# Nanobody mutations at the interface with a DNA polymerase V subunit

The target is the autoproteolytic subunit of translesion error-prone DNA polymerase V from Oxalobacter.

Target sequence: MATVFPLPHTDSANSRIDLNDIFNIHKPSCFLLRVKGESMTGIGIFEGDTVVVDRSIPPRNSHIVVAAVNGRFLIRRLQKNRTTVRLLPENPAYRAIEPAQGEEMQVWGVVTACLKKLL

Starting nanobody (the binder; both chains are numbered sequentially): EVQLVESGGGLVQAGGSLRLFCAASGFTVSDYMMAWLRQAPGKRREWVALIQPSGSPNYADSVKDRFTISRDNAKNTVSLQMNSLKPEDTAIYFCARIDAEEEILWGQGTQVTVSS

Modelled complex:
Amino acid sequence: MATVFPLPHTDSANSRIDLNDIFNIHKPSCFLLRVKGESMTGIGIFEGDTVVVDRSIPPRNSHIVVAAVNGRFLIRRLQKNRTTVRLLPENPAYRAIEPAQGEEMQVWGVVTACLKKLL
Amino acid sequence: EVQLVESGGGLVQAGGSLRLFCAASGFTVSDYMMAWLRQAPGKRREWVALIQPSGSPNYADSVKDRFTISRDNAKNTVSLQMNSLKPEDTAIYFCARIDAEEEILWGQGTQVTVSS
Repeated sequence: MATVFPLPHTDSANSRIDLNDIFNIHKPSCFLLRVKGESMTGIGIFEGDTVVVDRSIPPRNSHIVVAAVNGRFLIRRLQKNRTTVRLLPENPAYRAIEPAQGEEMQVWGVVTACLKKLL
Repeated sequence: EVQLVESGGGLVQAGGSLRLFCAASGFTVSDYMMAWLRQAPGKRREWVALIQPSGSPNYADSVKDRFTISRDNAKNTVSLQMNSLKPEDTAIYFCARIDAEEEILWGQGTQVTVSS
């Protein structure tokens, strides 16, 4: 005969899945950015997606960052070691950006999530 | 043509207040993320405040709770209310239009000088 699996009744707030807790969307340091262009499609970030950017996270090697570089506002993977800083696309049609000495690069934040609306 | 013009800068004593204005022409400010940045003498240009198309603001820690970015869609302007000003707030303030993977549109800047 059929097996019945009883489900627990959990109605407490601490058992909820809260996307704001998972993605830290309500943190004052976070902002949302609509994705344009195709530079990051190799890791599943496509035009029309929305990324969550957190300004409070120190940027580290391999983070996806939002940066102002040479008068443009870009989403890229940060490559950073002792002596080198580069901004890497995740699309072979794009080239890496290595700011020359004295050129301005400012990281505005670290991308922590990509939200894709499917409906 | 697309253009941003800042105004409202000046000399103010520490603890005082000042309101900056950014007038946009050639595009609608509510369609873009708009920002204020500043450049102090001898320093790199730094981000200060932004306002998203939704109207949601975001601030650098150094100005949080003292500065307020707002938008007047009828006048197509963005403004920055600056309260409790400090000498370290002395800078040229720039309005910017931000769009992903696009060139940043800048204004000419407006000088703010905070005397002690």

All structures and effects described here are computed predictions, and real binding may differ.

## Design 1: Q to W at position 52, E to D at position 101

W52 and D101 are assessed against the starting nanobody, the initial reference. The predicted verdict is a large loss. In the reference, CDR2 residue Q52 hydrogen-bonds to the backbone of target L32, while E101 in CDR3 hydrogen-bonds to target S39, F73 and I75 and forms a salt bridge with R76. The variant has no reliable pose, so excess bulk at 52 and shorter reach at 101 remain only possibilities.

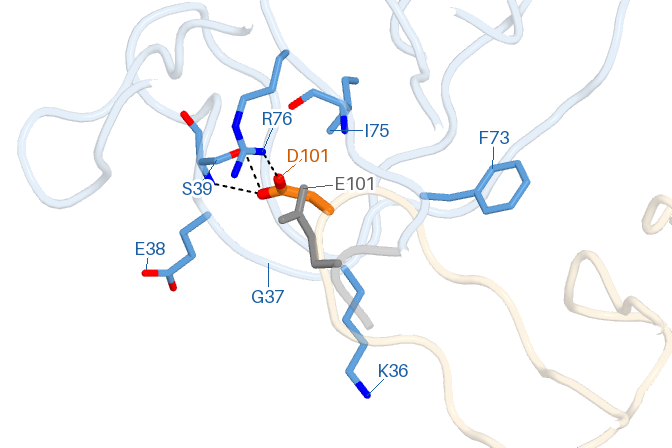
E to D at position 101 near target K36, S39 and R76, with the old side chain gray, the new one orange and target residues blue. Only one of the repeated predictions is pictured each time, with dashes for its possible hydrogen bonds; the discussion ignores those that don't recur across predictions.

## Design 2: L to Y at position 50, I to V at position 104

Grafting Y50 and V104 onto the reference greatly loosens its predicted grip. Binder L50 in CDR2 rests against target F31, and I104 in CDR3 covers target G71, R72 and F73. One mutation adds bulk and the other removes it, but the placement is too uncertain to implicate either.

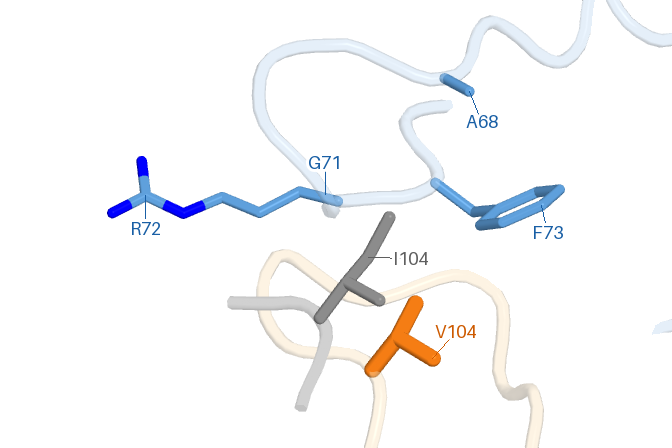
I to V at position 104, beside target G71, R72 and F73.

## Design 3: Y to W at position 59, I to W at position 104

Predicted binding after introducing W59 and W104 is much weaker. Binder Y59 in CDR2 engages target R55 through its backbone, so a larger ring offers no obvious benefit. W104 may crowd target G71 to F73, although no dependable complex emerges to show this.

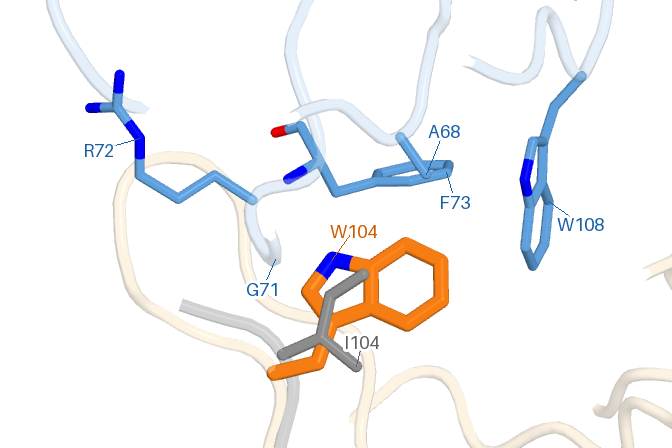
I to W at position 104, overlaid on the reference pose near target G71, R72 and F73.

## Design 4: L to I at position 50

What I50 does is reduce predicted binding. Isoleucine branches closer to the backbone than leucine and may fit less well against target F31, though its pose is unresolved. Hydrophobicity alone appears insufficient here.

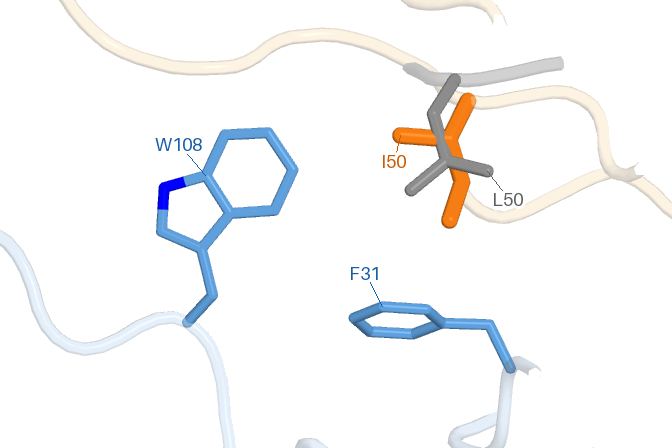
L to I at position 50, with target F31 and W108.

## Design 5: L to Q at position 50, D to F at position 99

The sequence containing Q50 and F99 is predicted to bind far more loosely. Glutamine puts a polar group where leucine meets target F31, and phenylalanine cannot keep the salt bridge between CDR3 residue D99 and target K36. Either could matter, and no credible pose is obtained.

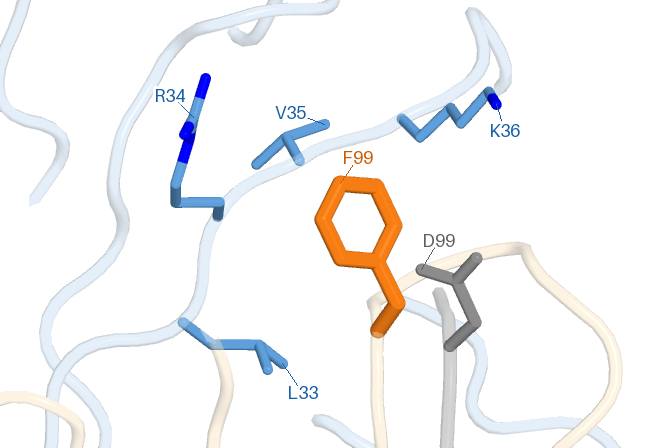
D to F at position 99, beside target L33 to K36.

## Design 6: Y to H at position 59, E to S at position 102

For H59 with S102, the predicted verdict is a loss. Binder Y59 uses its backbone to reach target R55, and E102 in CDR3 only grazes target G71 to F73. These contacts do not explain the decline, and the variant's position is uncertain.

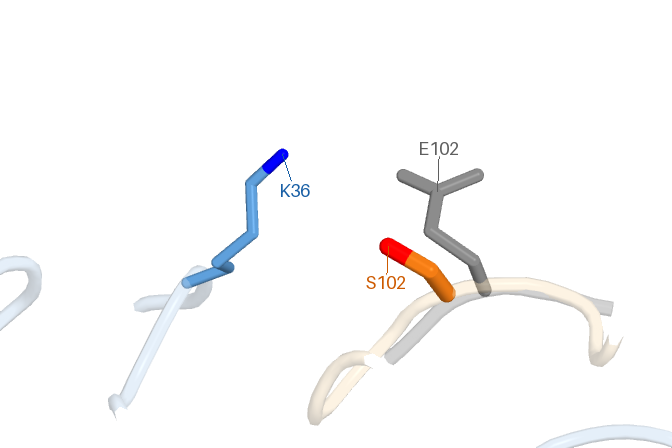
E to S at position 102, with target K36.

## Design 7: E to R at position 103

Grafting R103 onto the reference improves its predicted grip, and this design becomes the reference. The original CDR3 glutamate scarcely contacts target G71 and R72, and the arginine sits near the like charge of R72, which should be unfavorable. The benefit may be indirect: new salt bridges join binder E102 to target K36 and framework R44 to target E104.

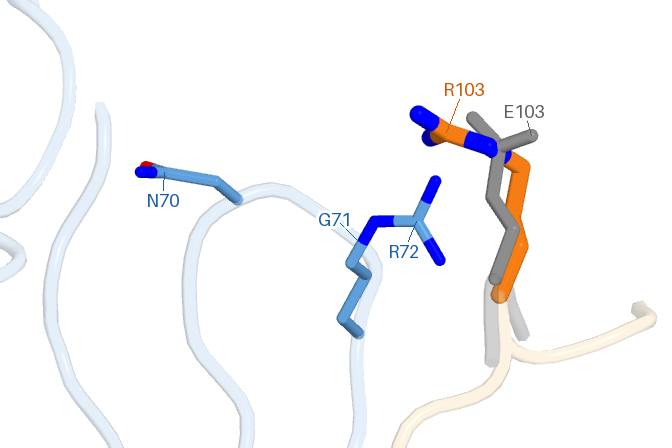
E to R at position 103, near target N70, G71 and R72.

## Design 8: D to N at position 99, E to Q at position 102

Predicted binding after introducing N99 and Q102 is weaker. Both amides lose their predecessors' salt bridges to target K36. Binder N99 and now A100 lie against that lysine, and Q102 keeps the backbone hydrogen bond with target F73, but these contacts probably cannot replace both charges.

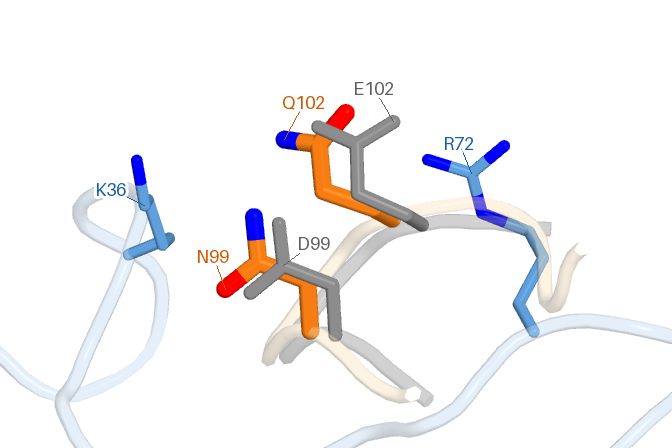
D to N at position 99 and E to Q at position 102, with target K36 and R72.

## Design 9: L to D at position 50, A to I at position 100

What D50 and I100 do together is sharply reduce predicted binding. D50 trades contact with target F31 for a salt bridge to R55, while I100 extends its CDR3 contacts from target L33 to F73 and I75. However, binder R44 leaves target E104, and binder E101 loses its backbone hydrogen bond to target R72. The bulkier I100 may shift the loop.

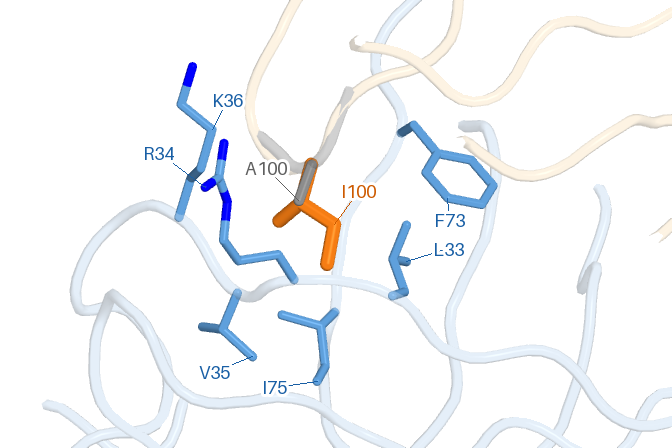
A to I at position 100, near target L33, F73 and I75.

## Design 10: L to M at position 50, N to H at position 58

The sequence containing M50 and H58 is predicted to bind more loosely. Methionine preserves the contact with target F31. In CDR2, N58 hydrogen-bonds to the backbone of target P28 and C30, whereas histidine keeps only the C30 bond and leans on F31. Binder M33 in CDR1 also loses target F73, so crowding around F31 is a possible cause.

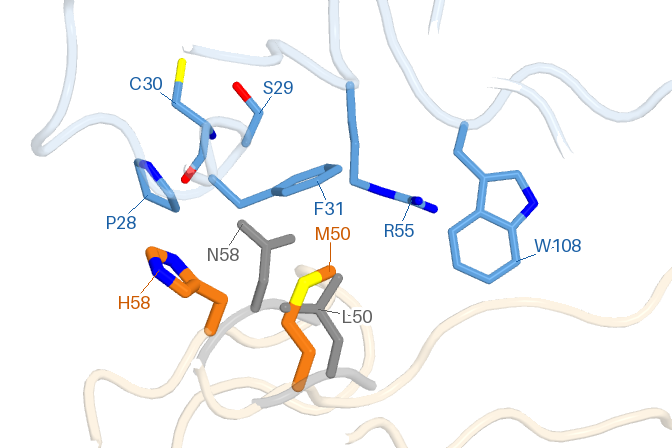
L to M at position 50 and N to H at position 58, near target P28, C30 and F31.

## Design 11: I to L at position 98, E to Q at position 102

For L98 with Q102, the predicted verdict is a gain, and both mutations enter the reference. Like isoleucine, L98 in CDR3 sits against target F73 and W108, perhaps with a better fit. Q102 keeps its backbone bond with F73 and gives up the salt bridge to target K36. The contacts reveal no clear gain, but comparison with design 8 suggests that this bridge is dispensable while binder D99 remains.

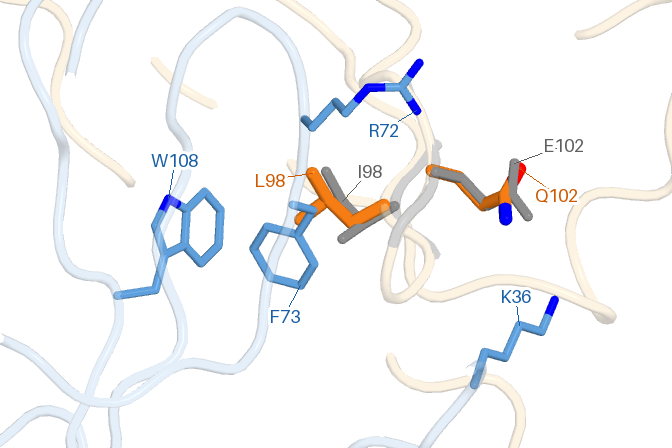
I to L at position 98 and E to Q at position 102, with target K36, F73 and W108.

## Design 12: Y to D at position 59, E to V at position 101

Grafting D59 and V101 onto the reference greatly loosens its predicted grip, leaving no trustworthy pose. Valine cannot reproduce the salt bridge from binder E101 to target R76. Aspartate could in principle keep the backbone bond to target R55, but removing the tyrosine ring may disturb CDR2.

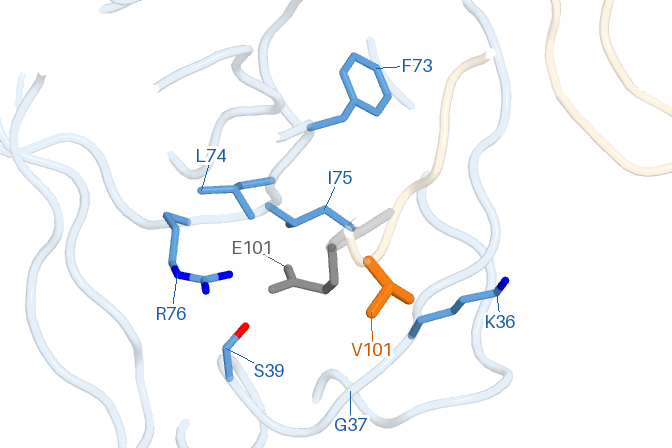
E to V at position 101, overlaid on the reference pose near target S39, I75 and R76.

## Design 13: E to I at position 101, R to H at position 103

Predicted binding after introducing I101 and H103 is much weaker, and the complex is poorly defined. A nonpolar residue again replaces the partner of target R76, suggesting that position 101 needs polarity. Losing the earlier benefit of binder R103 may also contribute.

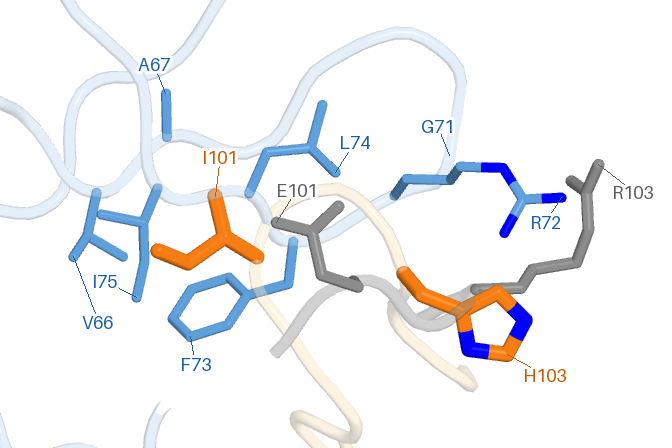
E to I at position 101 and R to H at position 103, overlaid on the reference pose near target G71 to I75.

## Design 14: L to D at position 50, E to N at position 101

What D50 and N101 do together is boost predicted binding, giving a new reference. D50 again exchanges target F31 for a salt bridge with R55. N101 replaces the salt bridge to target R76 with a hydrogen bond, keeps the backbone pairing with F73, and bonds to the backbone of K36 and I75.

Binder A100 gains target I75 and M33 moves from target F73 to W108, while binder L37 and Q52 lose their links to target W108 and L32, respectively. The contrast with design 9 suggests that the value of D50 depends on the accompanying CDR3 residues.

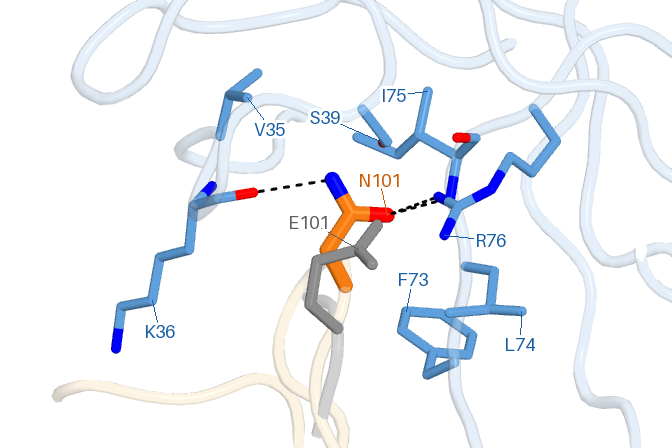
E to N at position 101, near target K36, F73, I75 and R76.

## Design 15: D to L at position 50, L to I at position 98

The sequence containing L50 and I98, both starting residues, is predicted to bind far more loosely. L50 regains target F31 at the expense of the R55 salt bridge, and I98 still meets target F73 and W108. Binder L37 and Q52 recover their earlier contacts, but M33 loses target W108. The salt bridge, the shape of L98 or both apparently outweigh what is restored.

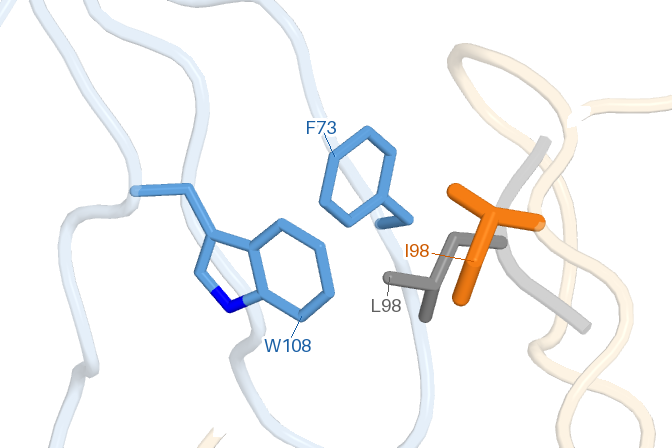
L to I at position 98, against target F73 and W108.

## Design 16: Y to N at position 32, L to V at position 98

For N32 with V98, the predicted verdict is a large loss. Binder Y32 in CDR1 only brushes target K36, though it may support the loops. Valine may be too short to span target F73 and W108. Without a reliable pose, the two effects cannot be distinguished.

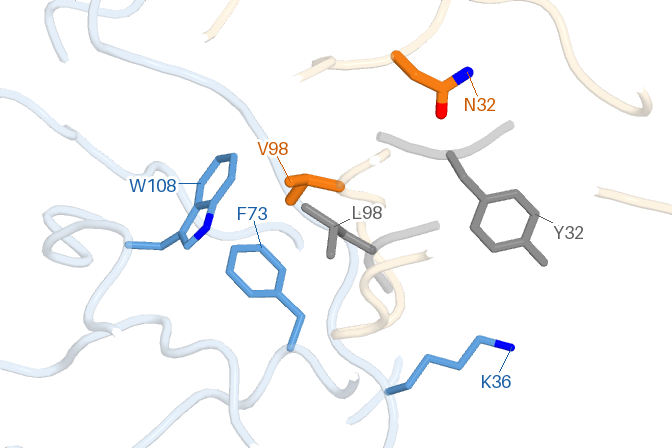
Y to N at position 32 and L to V at position 98, with target K36, F73 and W108.

## Design 17: Q to E at position 102, I to N at position 104

Grafting E102 and N104 onto the reference greatly loosens its predicted grip, and no convincing pose remains. Glutamate was accommodated beside target K36 earlier, so suspicion falls more on N104, which replaces the hydrophobic cover over target G71 to F73 with a polar amide.

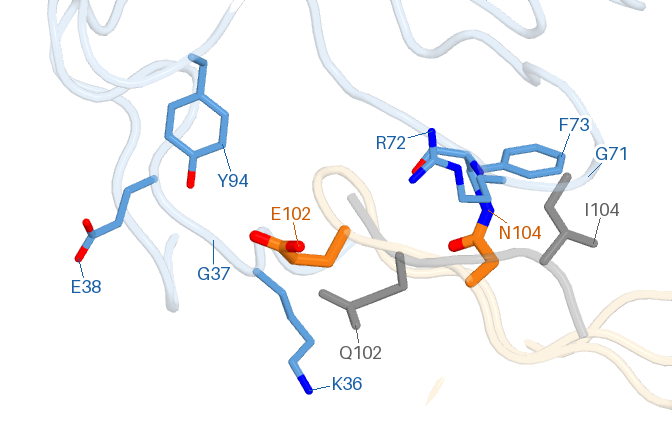
Q to E at position 102 and I to N at position 104, near target K36, G71, R72 and F73.

## Design 18: D to R at position 99

Predicted binding after introducing R99 is much weaker. Arginine still lies against target K36, but the salt bridge gives way to neighboring positive charges. Binder Q52 regains its bond to the backbone of target L32, which appears to be little compensation. This single mutation supports the case for an acid at 99.

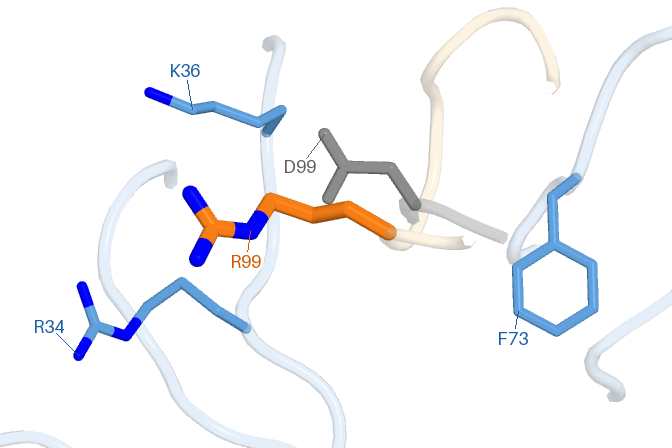
D to R at position 99, near target R34, K36 and F73.

## The final design and what the target favors

Design 14 is the best overall, carrying D50, L98, N101, Q102 and R103. It has a confidently modelled interface and is predicted to bind far better than the starting nanobody.

Final sequence: EVQLVESGGGLVQAGGSLRLFCAASGFTVSDYMMAWLRQAPGKRREWVADIQPSGSPNYADSVKDRFTISRDNAKNTVSLQMNSLKPEDTAIYFCARLDANQRILWGQGTQVTVSS

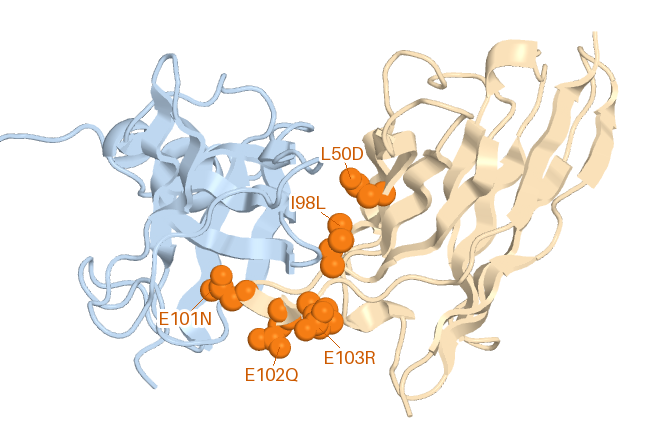
The final complex, with the target pale blue, the binder pale orange and side chains that differ from the start as orange spheres.

The predictions favor a CDR3 that pairs with the target backbone at G71 and F73 through binder positions 101, 102 and 104. Hydrophobic residues flank this stretch: L98 against target F73 and W108, a small A100 against L33 and I75, and I104 over G71 to F73. Binder M33, W47 and Q52 add packing on target F31 and W108.

Around this core, the favored design pairs binder D99 with target K36, D50 with target R55, and R44 with target E104. N101 supplies several hydrogen bonds, a neutral Q102 suffices, and R103 seems to help indirectly. The preferences at 50, 98, 101 and 102 rest largely on paired mutations.

The clearest thing to avoid is a positive charge at 99. More tentatively, the predictions disfavor losing the acid there, nonpolar residues at 101, added bulk at 100, a shorter side chain at 98 and replacement of I104.